Side-chain replacements in an antibody Fv directed at a MOSC domain-containing protein

The target was a MOSC domain-containing protein from unclassified Candidatus Eisenbacteria, or possibly one domain of it.

Target sequence: MTPTVVALHLSSASRAPLRRVEQADALLDRGLEGDRHAKPGSRRSVLLMEQEVLGDLGLAAGDVREQVTVRGLDLGALAAGARLRVGGALLEVSEPCAPCARMDELRPGLRAAIAGRRGRFVRVVGAGRIAVGDGLVLQPPG

Starting Fv, with the heavy and light chains each numbered sequentially: VH: QVQLQESGPGLVKPSQTLSLTCTVSAYSISDIGIWNWIRQHPGKGLEWIGYIFGNGVTFYNPSLKSRVTISRDTSKNQFSLKLSSVTAADTAVYYCAREYYRSLFGSWGQGTTLTVSS VL: DIQMTQSPSSLSASVGDRVTITCRASQNIYGYLAWYQQKPGKVPKPLIYSASTLQSGVPSRFSGSGSGTDFTLTISSLQPEDVATYFCHQGYRGIHTFGAGTKLELK

Predicted starting complex, target first:
């Protein structure tokens, strides 16, 4: 299965509903334009989440407040520092996203069930546009 | 494609515990997933009983919670339902099902009829 | 607890008719709405999920619509094989409830 962007979401405020978009501009060392997490130097500005994990847990794209929903890519297998070309952008994998107590607000038992599979943060290390349908390509080291 | 099949005794006496097993093929129940029990009373609608996650965490319909236990046996790739203190009101067709995107029950077993005979 | 009110409880229609079945949720279910078809002696078969997304292999004469609390299943041109009972189902936050069902018969 070819790794693919299947959804994009932007957040305007904490706990506010996310806005689904068909494309977003990734801004170097910040995040996605229009997203409240897009701040200089942030290692947590863009959250990737596997569509397969969402589906297996009865959820939908955006439900765990991720910015980039992906299909066909095992985010847990990526090393920190690994780089992904996503459309016109270059993203660098940072830390896993730890589930918090709010996962159980989505459905009882979800916090424990999603542990280790709650998504992966990335940084923008090359600016460019990301669109639904774009591929994700793991880059060679260096 | 994942396949589910229920098995059980068919007939249970009042006040006993019903025990049903769902055997899963073509997918490991210890992997990420949500495994449900659902029942359908004669001539009536469907009622959700509860679920178990692949890691063993459970959640039950509040109306049945005091009588329900769902468990798994990963070595046999099975999950099971126990419903205690049964009455005639528990007579139904019992289904196991796997939950998918937006809580869809996308894969169902064939169902097994359980009759509580007074 | 989220209650699903499904109507009508039964209906009769002729081949070729447009058929509409509705469900109302007692509160917003955020698109966690599915429709199932069940023929006598058979298991429920998923038709539609996320309110409007057609399951693979389901004929295009079936469609779903609605959001929030009000949802509709439509069969654009009834066929003889569509005689069945239809159920709506909500699963918001992992608590599942079903509508009482709509028995669809041919005239």
């Amino acid at each position: 299965m070819t790794p693919t962007v299947v959804a994009l979401h932007l957040s305007s405020a904490s706990r506010a509903p996310l806005r689904r978009v068909e494309q977003a501009d990734a801004l170097l060392d910040r995040g996605l334009e229009g997203d409240r997490h897009a701040k200089p130097g942030s290692r947590r500005s863009v959250l990737l989440m596997e569509q397969e994990v969402l589906g297996d847990l009865g959820l939908a794209a955006g439900d765990v407040r991720e910015q980039v929903t992906v299909r066909g890519l095992d985010l847990g297998a990526l090393a920190a520092g690994a780089r992904l070309r996503v459309g016109g952008a270059l993203l660098e994998v940072s830390e896993p996203c730890a589930p918090c107590a709010r996962m159980d607000e989505l459905r009882p038992g979800l916090r424990a069930a999603i542990a280790g599979r709650r998504g992966r943060f990335v940084r923008v290390v090359g600016a460019g546009r990301i669109a639904v349908g774009d591929g994700l390509v793991l880059q060679p080291p260096g | 494609q994942v396949q589910l099949q229920e098995s059980g005794p068919g007939l249970v006496k009042p006040s006993q515990t019903l025990s049903l097993t769902c055997t899963v093929s073509a997918y490991s129940i210890s992997d990420i997933g949500i495994w449900n029990w659902i029942r359908q009373h004669p001539g009536k609608g469907l009622e959700w009983i509860g679920y178990i996650f692949g890691n063993g965490v459970t959640f039950y319909n509040p109306s049945l919670k005091s009588r329900v236990t769902i468990s798994r046996d990963t070595s046999k790739n099975q999950f099971s339902l126990k419903l205690s203190s049964v009455t005639a009101a528990d007579t139904a067709v019992y289904y196991c099902a796997r939950e998918y995107y937006r809580s869809l029950f996308g894969s169902w077993g064939q169902g097994t009829t359980l009759t509580v005979s007074s | 607890d989220i209650q699903m009110t499904q109507s009508p409880s039964s209906l009769s229609a002729s081949v070729g008719d447009r058929v509409t079945i509705t469900c109302r949720a007692s509160q917003n279910i955020y698109g966690y709405l599915a429709w199932y078809q069940q023929k006598p002696g058979k298991v429920p078969k998923p038709l539609i999920y996320s309110a409007s997304t057609l399951q693979s292999g389901v004929p295009s004469r079936f469609s779903g619509s609605g959001s929030g609390t009000d949802f509709t299943l439509t069969i654009s041109s009834l066929q003889p094989e569509d005689v069945a009972t239809y159920f709506c189902h909500q699963g918001y936050r992992g608590i599942h409830t079903f509508g009482a069902g709509t028995k669809l018969e041919l005239k």

All structures and binding effects described here were model predictions, and experiments might show otherwise.

The first variant, heavy Ile32Val, was predicted to engage the target less well than the starting design, which served as the initial reference. In CDR-H1, the isoleucine had rested against target Val53, Asp56, Leu57 and Arg117. Valine, shorter by a methylene group, reached only Asp56 and Leu57, suggesting that the extra length helped to cover this surface. Ile32 was retained.

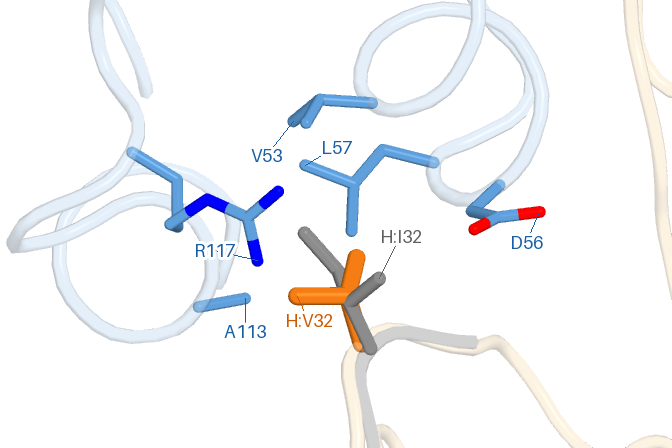
Heavy Ile32Val near target Val53, Asp56, Leu57 and Arg117, with the old side chain in gray, the new one in orange and target residues in blue. Throughout, dashed lines are the polar contacts of just the one model drawn; the description keeps to bonds found in a majority of the models.

Heavy Tyr100Asp, in CDR-H3, greatly weakened predicted affinity. The tyrosine had only grazed target Gly55 and Gly58, yet with aspartate the Fv could not be placed reliably on the target. A plausible cause was repulsion between the new carboxylate and the nearby target Asp56.

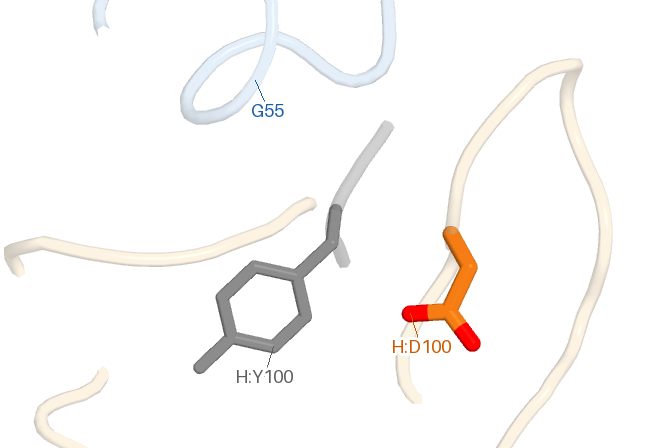
Heavy Tyr100Asp beside target Gly55.

According to the model, heavy Phe53Arg probably lowered affinity sharply. This CDR-H2 ring had lain against target Leu57, Arg107, Gly109 and Ala113, and the variant yielded no dependable binding arrangement. Arginine presumably suited the site poorly because it brought a positive charge onto a largely nonpolar patch bordered by Arg107.

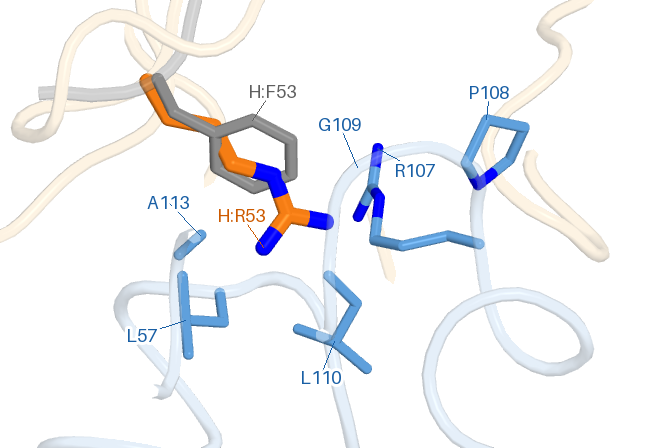
Heavy Phe53Arg, superimposed on the earlier design's pose, among target Leu57, Arg107, Gly109 and Ala113.

The prediction for heavy Asn55Trp placed it far below the reference. The small CDR-H2 amide had formed a hydrogen bond to the backbone of target Ala112, in a helix. With tryptophan the position of the Fv became uncertain, perhaps because the bulky indole could not be accommodated so close to that helix.

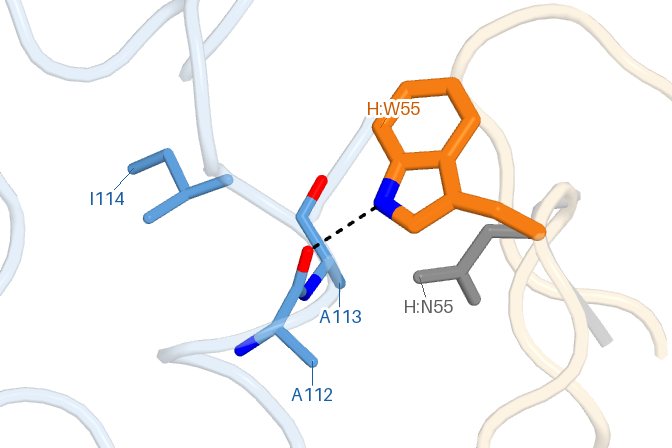
Heavy Asn55Trp next to target Ala112, Ala113 and Ile114.

Modelled engagement strengthened with heavy Tyr100Arg, which became the reference. Where tyrosine had made only marginal contact, arginine formed a salt bridge with target Asp56. Elsewhere on the heavy chain, Tyr27 gained a hydrogen bond to Asp56 and Arg102 a salt bridge to target Asp63, while Tyr101 lost its packing on target Ala60 and its hydrogen bond to the Ala61 backbone. A positive charge suited this acidic surface, but the benefit could equally have come from these neighboring adjustments once the ring was gone.

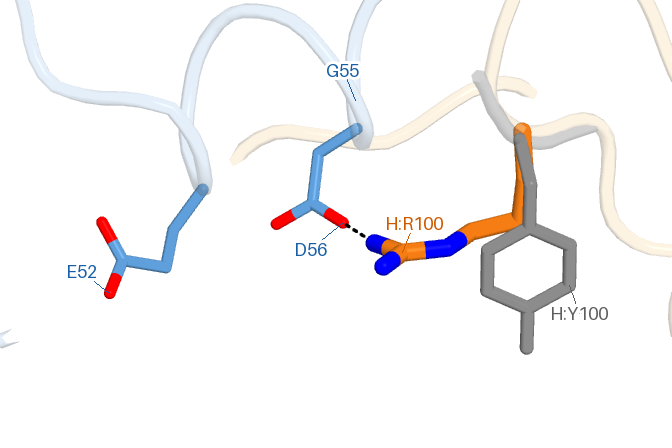
Heavy Tyr100Arg with target Glu52, Gly55 and Asp56.

Heavy Tyr101Phe left predicted affinity essentially as it was. Both rings lay against target Gln51 and Gly55, and both residues made the same main-chain hydrogen bond with Gly55. The tyrosine hydroxyl therefore appeared dispensable at this CDR-H3 position, and the reference was unchanged.

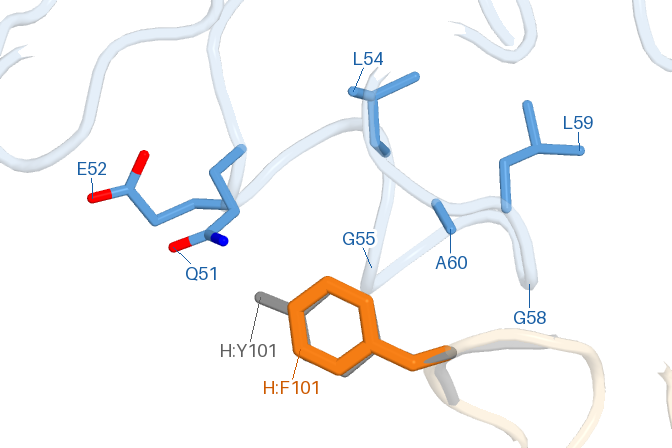
Heavy Tyr101Phe near target Gln51, Gly55 and Ala60.

In the model, heavy Arg98Gly lowered affinity and was not adopted. Arg98, at the base of CDR-H3, had formed a salt bridge with target Asp56, whereas glycine made no persistent contact. Heavy Arg100 evidently could not compensate, although the added flexibility of glycine may also have unsettled the loop.

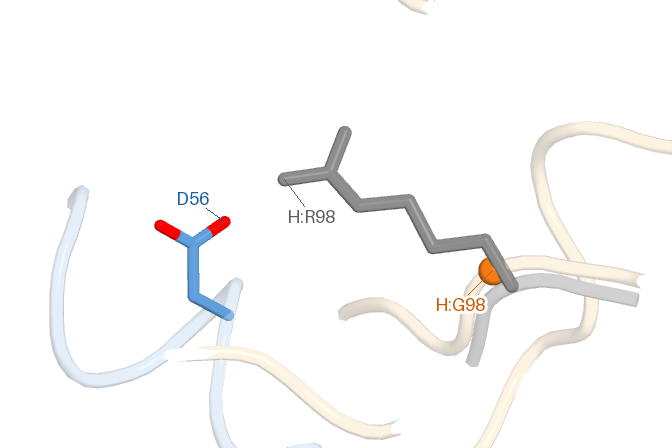
Heavy Arg98Gly opposite target Asp56.

The double variant heavy Tyr101Gln/Leu104Val was predicted to bind better than the reference, and both replacements were carried forward. Gln101 preserved the main-chain hydrogen bond and the packing with target Gly55 but gave up the contact with Gln51. At heavy position 104, neither leucine nor valine touched the target consistently. The contacts did not explain the gain, and neither replacement could be credited individually.

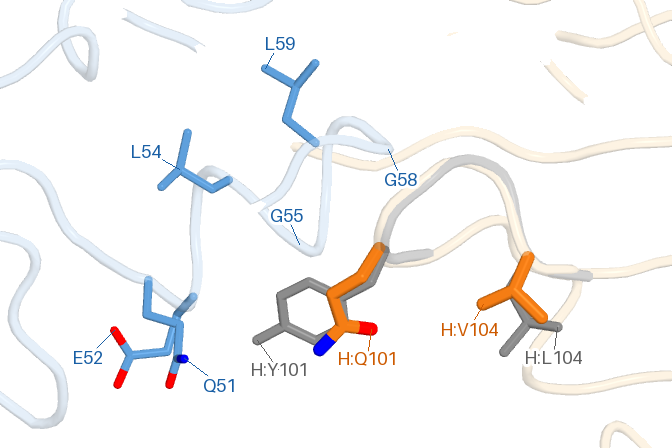
Heavy Tyr101Gln/Leu104Val with target Gln51, Gly55 and Gly58.

Engagement was expected to fall steeply with heavy Arg102Leu. Leucine kept this CDR-H3 residue's main-chain hydrogen bond with target Gly58 and its packing against Ala60, but the salt bridge to Asp63 disappeared. Because the other contacts survived, the charge pairing with this target loop seemed to be the main contribution of the arginine, which was retained.

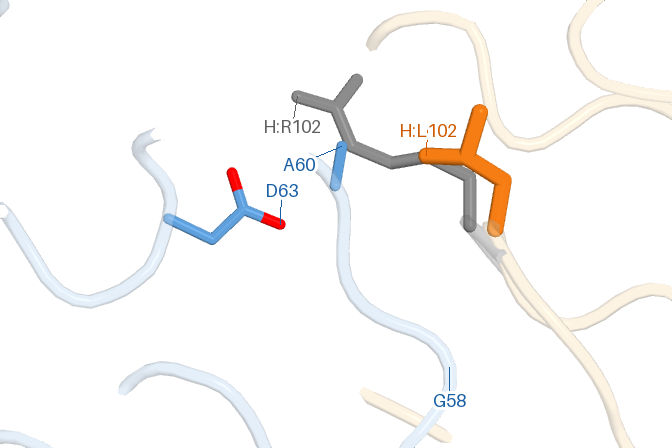
Heavy Arg102Leu beside target Gly58, Ala60 and Asp63.

Heavy Gly33Thr, in CDR-H1, weakened computed affinity. Glycine had merely brushed target Asp56 and Leu57, and threonine added a hydrogen bond to the Asp56 backbone. However, heavy Tyr27 lost its hydrogen bond to Asp56, and heavy Ile32 no longer packed against that residue. The branched side chain may have displaced its neighbors, costing more than the new bond returned.

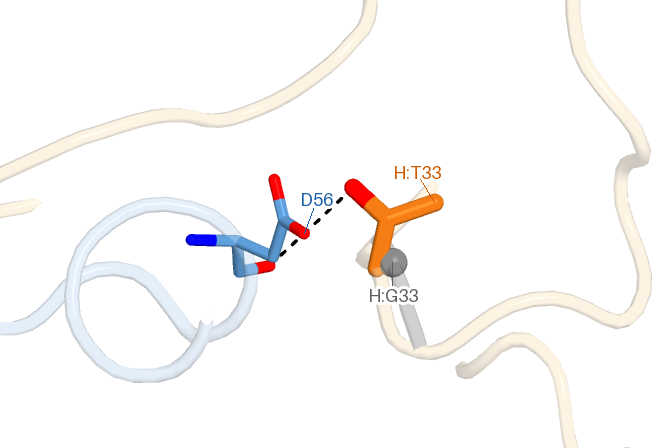
Heavy Gly33Thr next to target Asp56.

By the model's estimate, light Gly94Arg reduced affinity substantially. The CDR-L3 glycine had been in faint contact with target Arg107, while arginine lay against Pro108. Heavy Phe53 gained packing on Arg107, and light Arg93 lost its packing on target Glu105. These exchanges did not readily account for so large a decline. Positive charge near Arg107, or the loss of a backbone conformation available to glycine, may have been responsible.

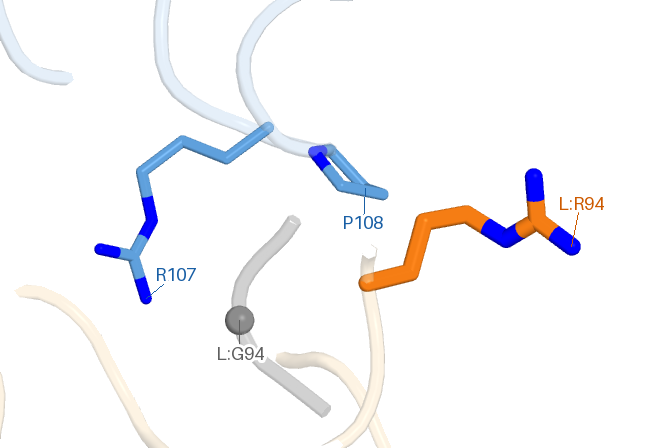
Light Gly94Arg near target Arg107 and Pro108.

The prediction put heavy Arg100Leu about level with the reference, so arginine stayed. Arg100 had packed on target Gly55 and paired with Asp56, whereas leucine only skimmed Gly55, Asp56 and Gly58. This salt bridge thus appeared expendable, at least in the current background, and the earlier advantage over tyrosine may not have depended on charge. With the aspartate result, this suggested a position that accepted positive or aliphatic side chains but not an acid.

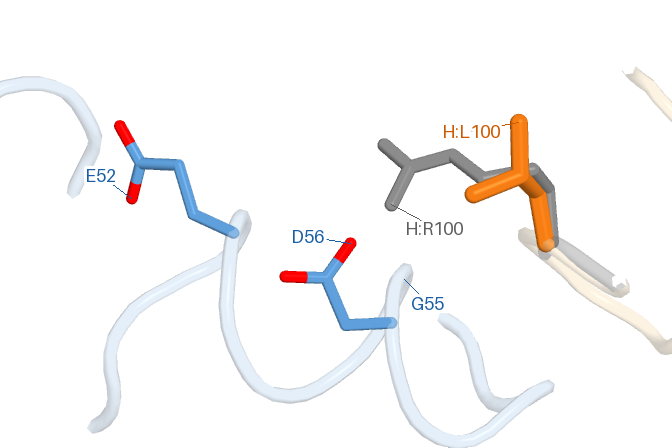
Heavy Arg100Leu with target Glu52, Gly55 and Asp56.

Predicted engagement dropped markedly for heavy Arg98Ser/Arg102Glu, and the pair was discarded. Ser98 had no lasting target contact in place of the salt bridge to Asp56. Glu102 kept the contacts with target Gly58 and Ala60 but lost the bridge to Asp63, which it would tend to repel. New packing of heavy Phe53 on target Arg107 and of heavy Arg100 on Asp56 did not make up the difference. The decline could not be apportioned, although it agreed with the earlier single replacements at both positions.

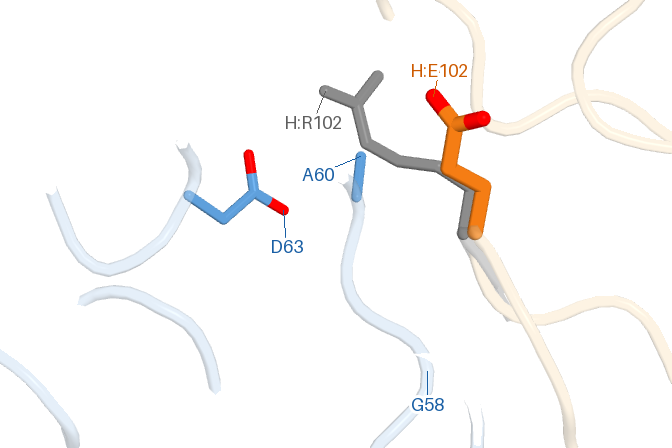
Heavy Arg102Glu beside target Gly58, Ala60 and Asp63.

Heavy Tyr27Arg improved predicted affinity and was adopted. At this CDR-H1 position, a hydrogen bond from tyrosine to target Asp56 gave way to a salt bridge with the same residue. The guanidinium group probably complemented the carboxylate better than the neutral phenol had, even with heavy Arg98 and Arg100 already close by.

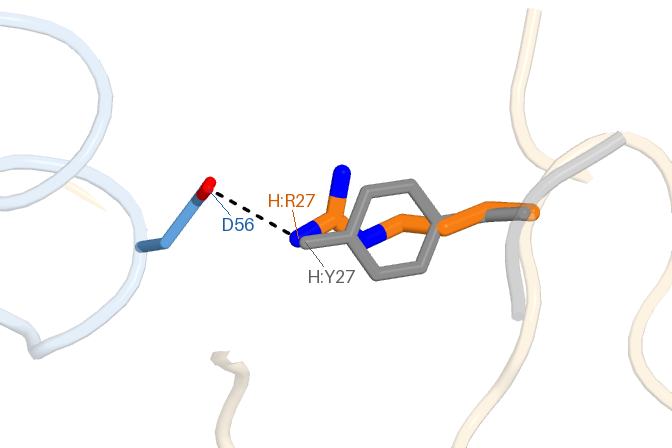
Heavy Tyr27Arg opposite target Asp56.

The best design overall was therefore heavy Tyr27Arg/Tyr100Arg/Tyr101Gln/Leu104Val, with the light chain unchanged. Its interface was modelled with confidence, and it was predicted to bind far better than the starting Fv.

Final Fv sequence: VH: QVQLQESGPGLVKPSQTLSLTCTVSARSISDIGIWNWIRQHPGKGLEWIGYIFGNGVTFYNPSLKSRVTISRDTSKNQFSLKLSSVTAADTAVYYCARERQRSVFGSWGQGTTLTVSS VL: DIQMTQSPSSLSASVGDRVTITCRASQNIYGYLAWYQQKPGKVPKPLIYSASTLQSGVPSRFSGSGSGTDFTLTISSLQPEDVATYFCHQGYRGIHTFGAGTKLELK

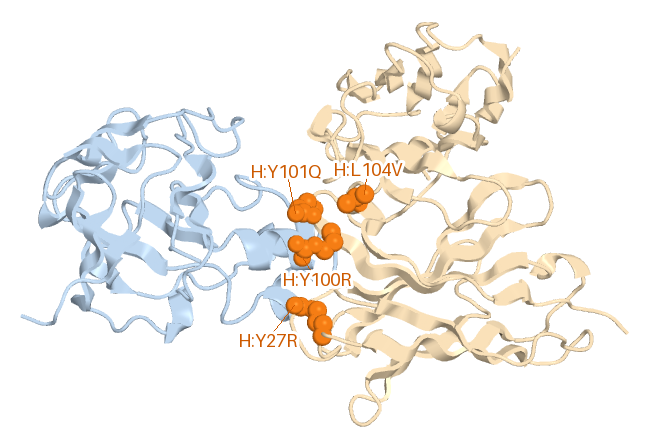
The final complex, with the target in pale blue, the Fv in pale orange and the side chains differing from the start as orange spheres.

Taken together, the predictions favored positive charge facing the target's aspartates: heavy Arg27 and Arg98 at the helical Asp56, and heavy Arg102 at Asp63. Heavy position 100 accepted arginine or leucine. Around target Leu57 they favored sizeable nonpolar side chains, with isoleucine preferred to valine at heavy position 32 and phenylalanine to arginine at 53. Heavy residues 101 to 103 held target Gly55 and Gly58 through main-chain hydrogen bonds, and position 101 did not need a ring. Target Arg107 was met by heavy Glu99, Tyr51 and Ser103, Asp63 also by light Tyr32, and Glu105 by light Arg93, although none of these Fv residues was varied.

The predictions disfavored removing the charge at heavy 98 or 102, placing an acid at heavy 100, and introducing arginine near target Arg107. They also favored keeping small residues at heavy Gly33, heavy Asn55 and light Gly94, where each larger side chain tried was expected to weaken binding.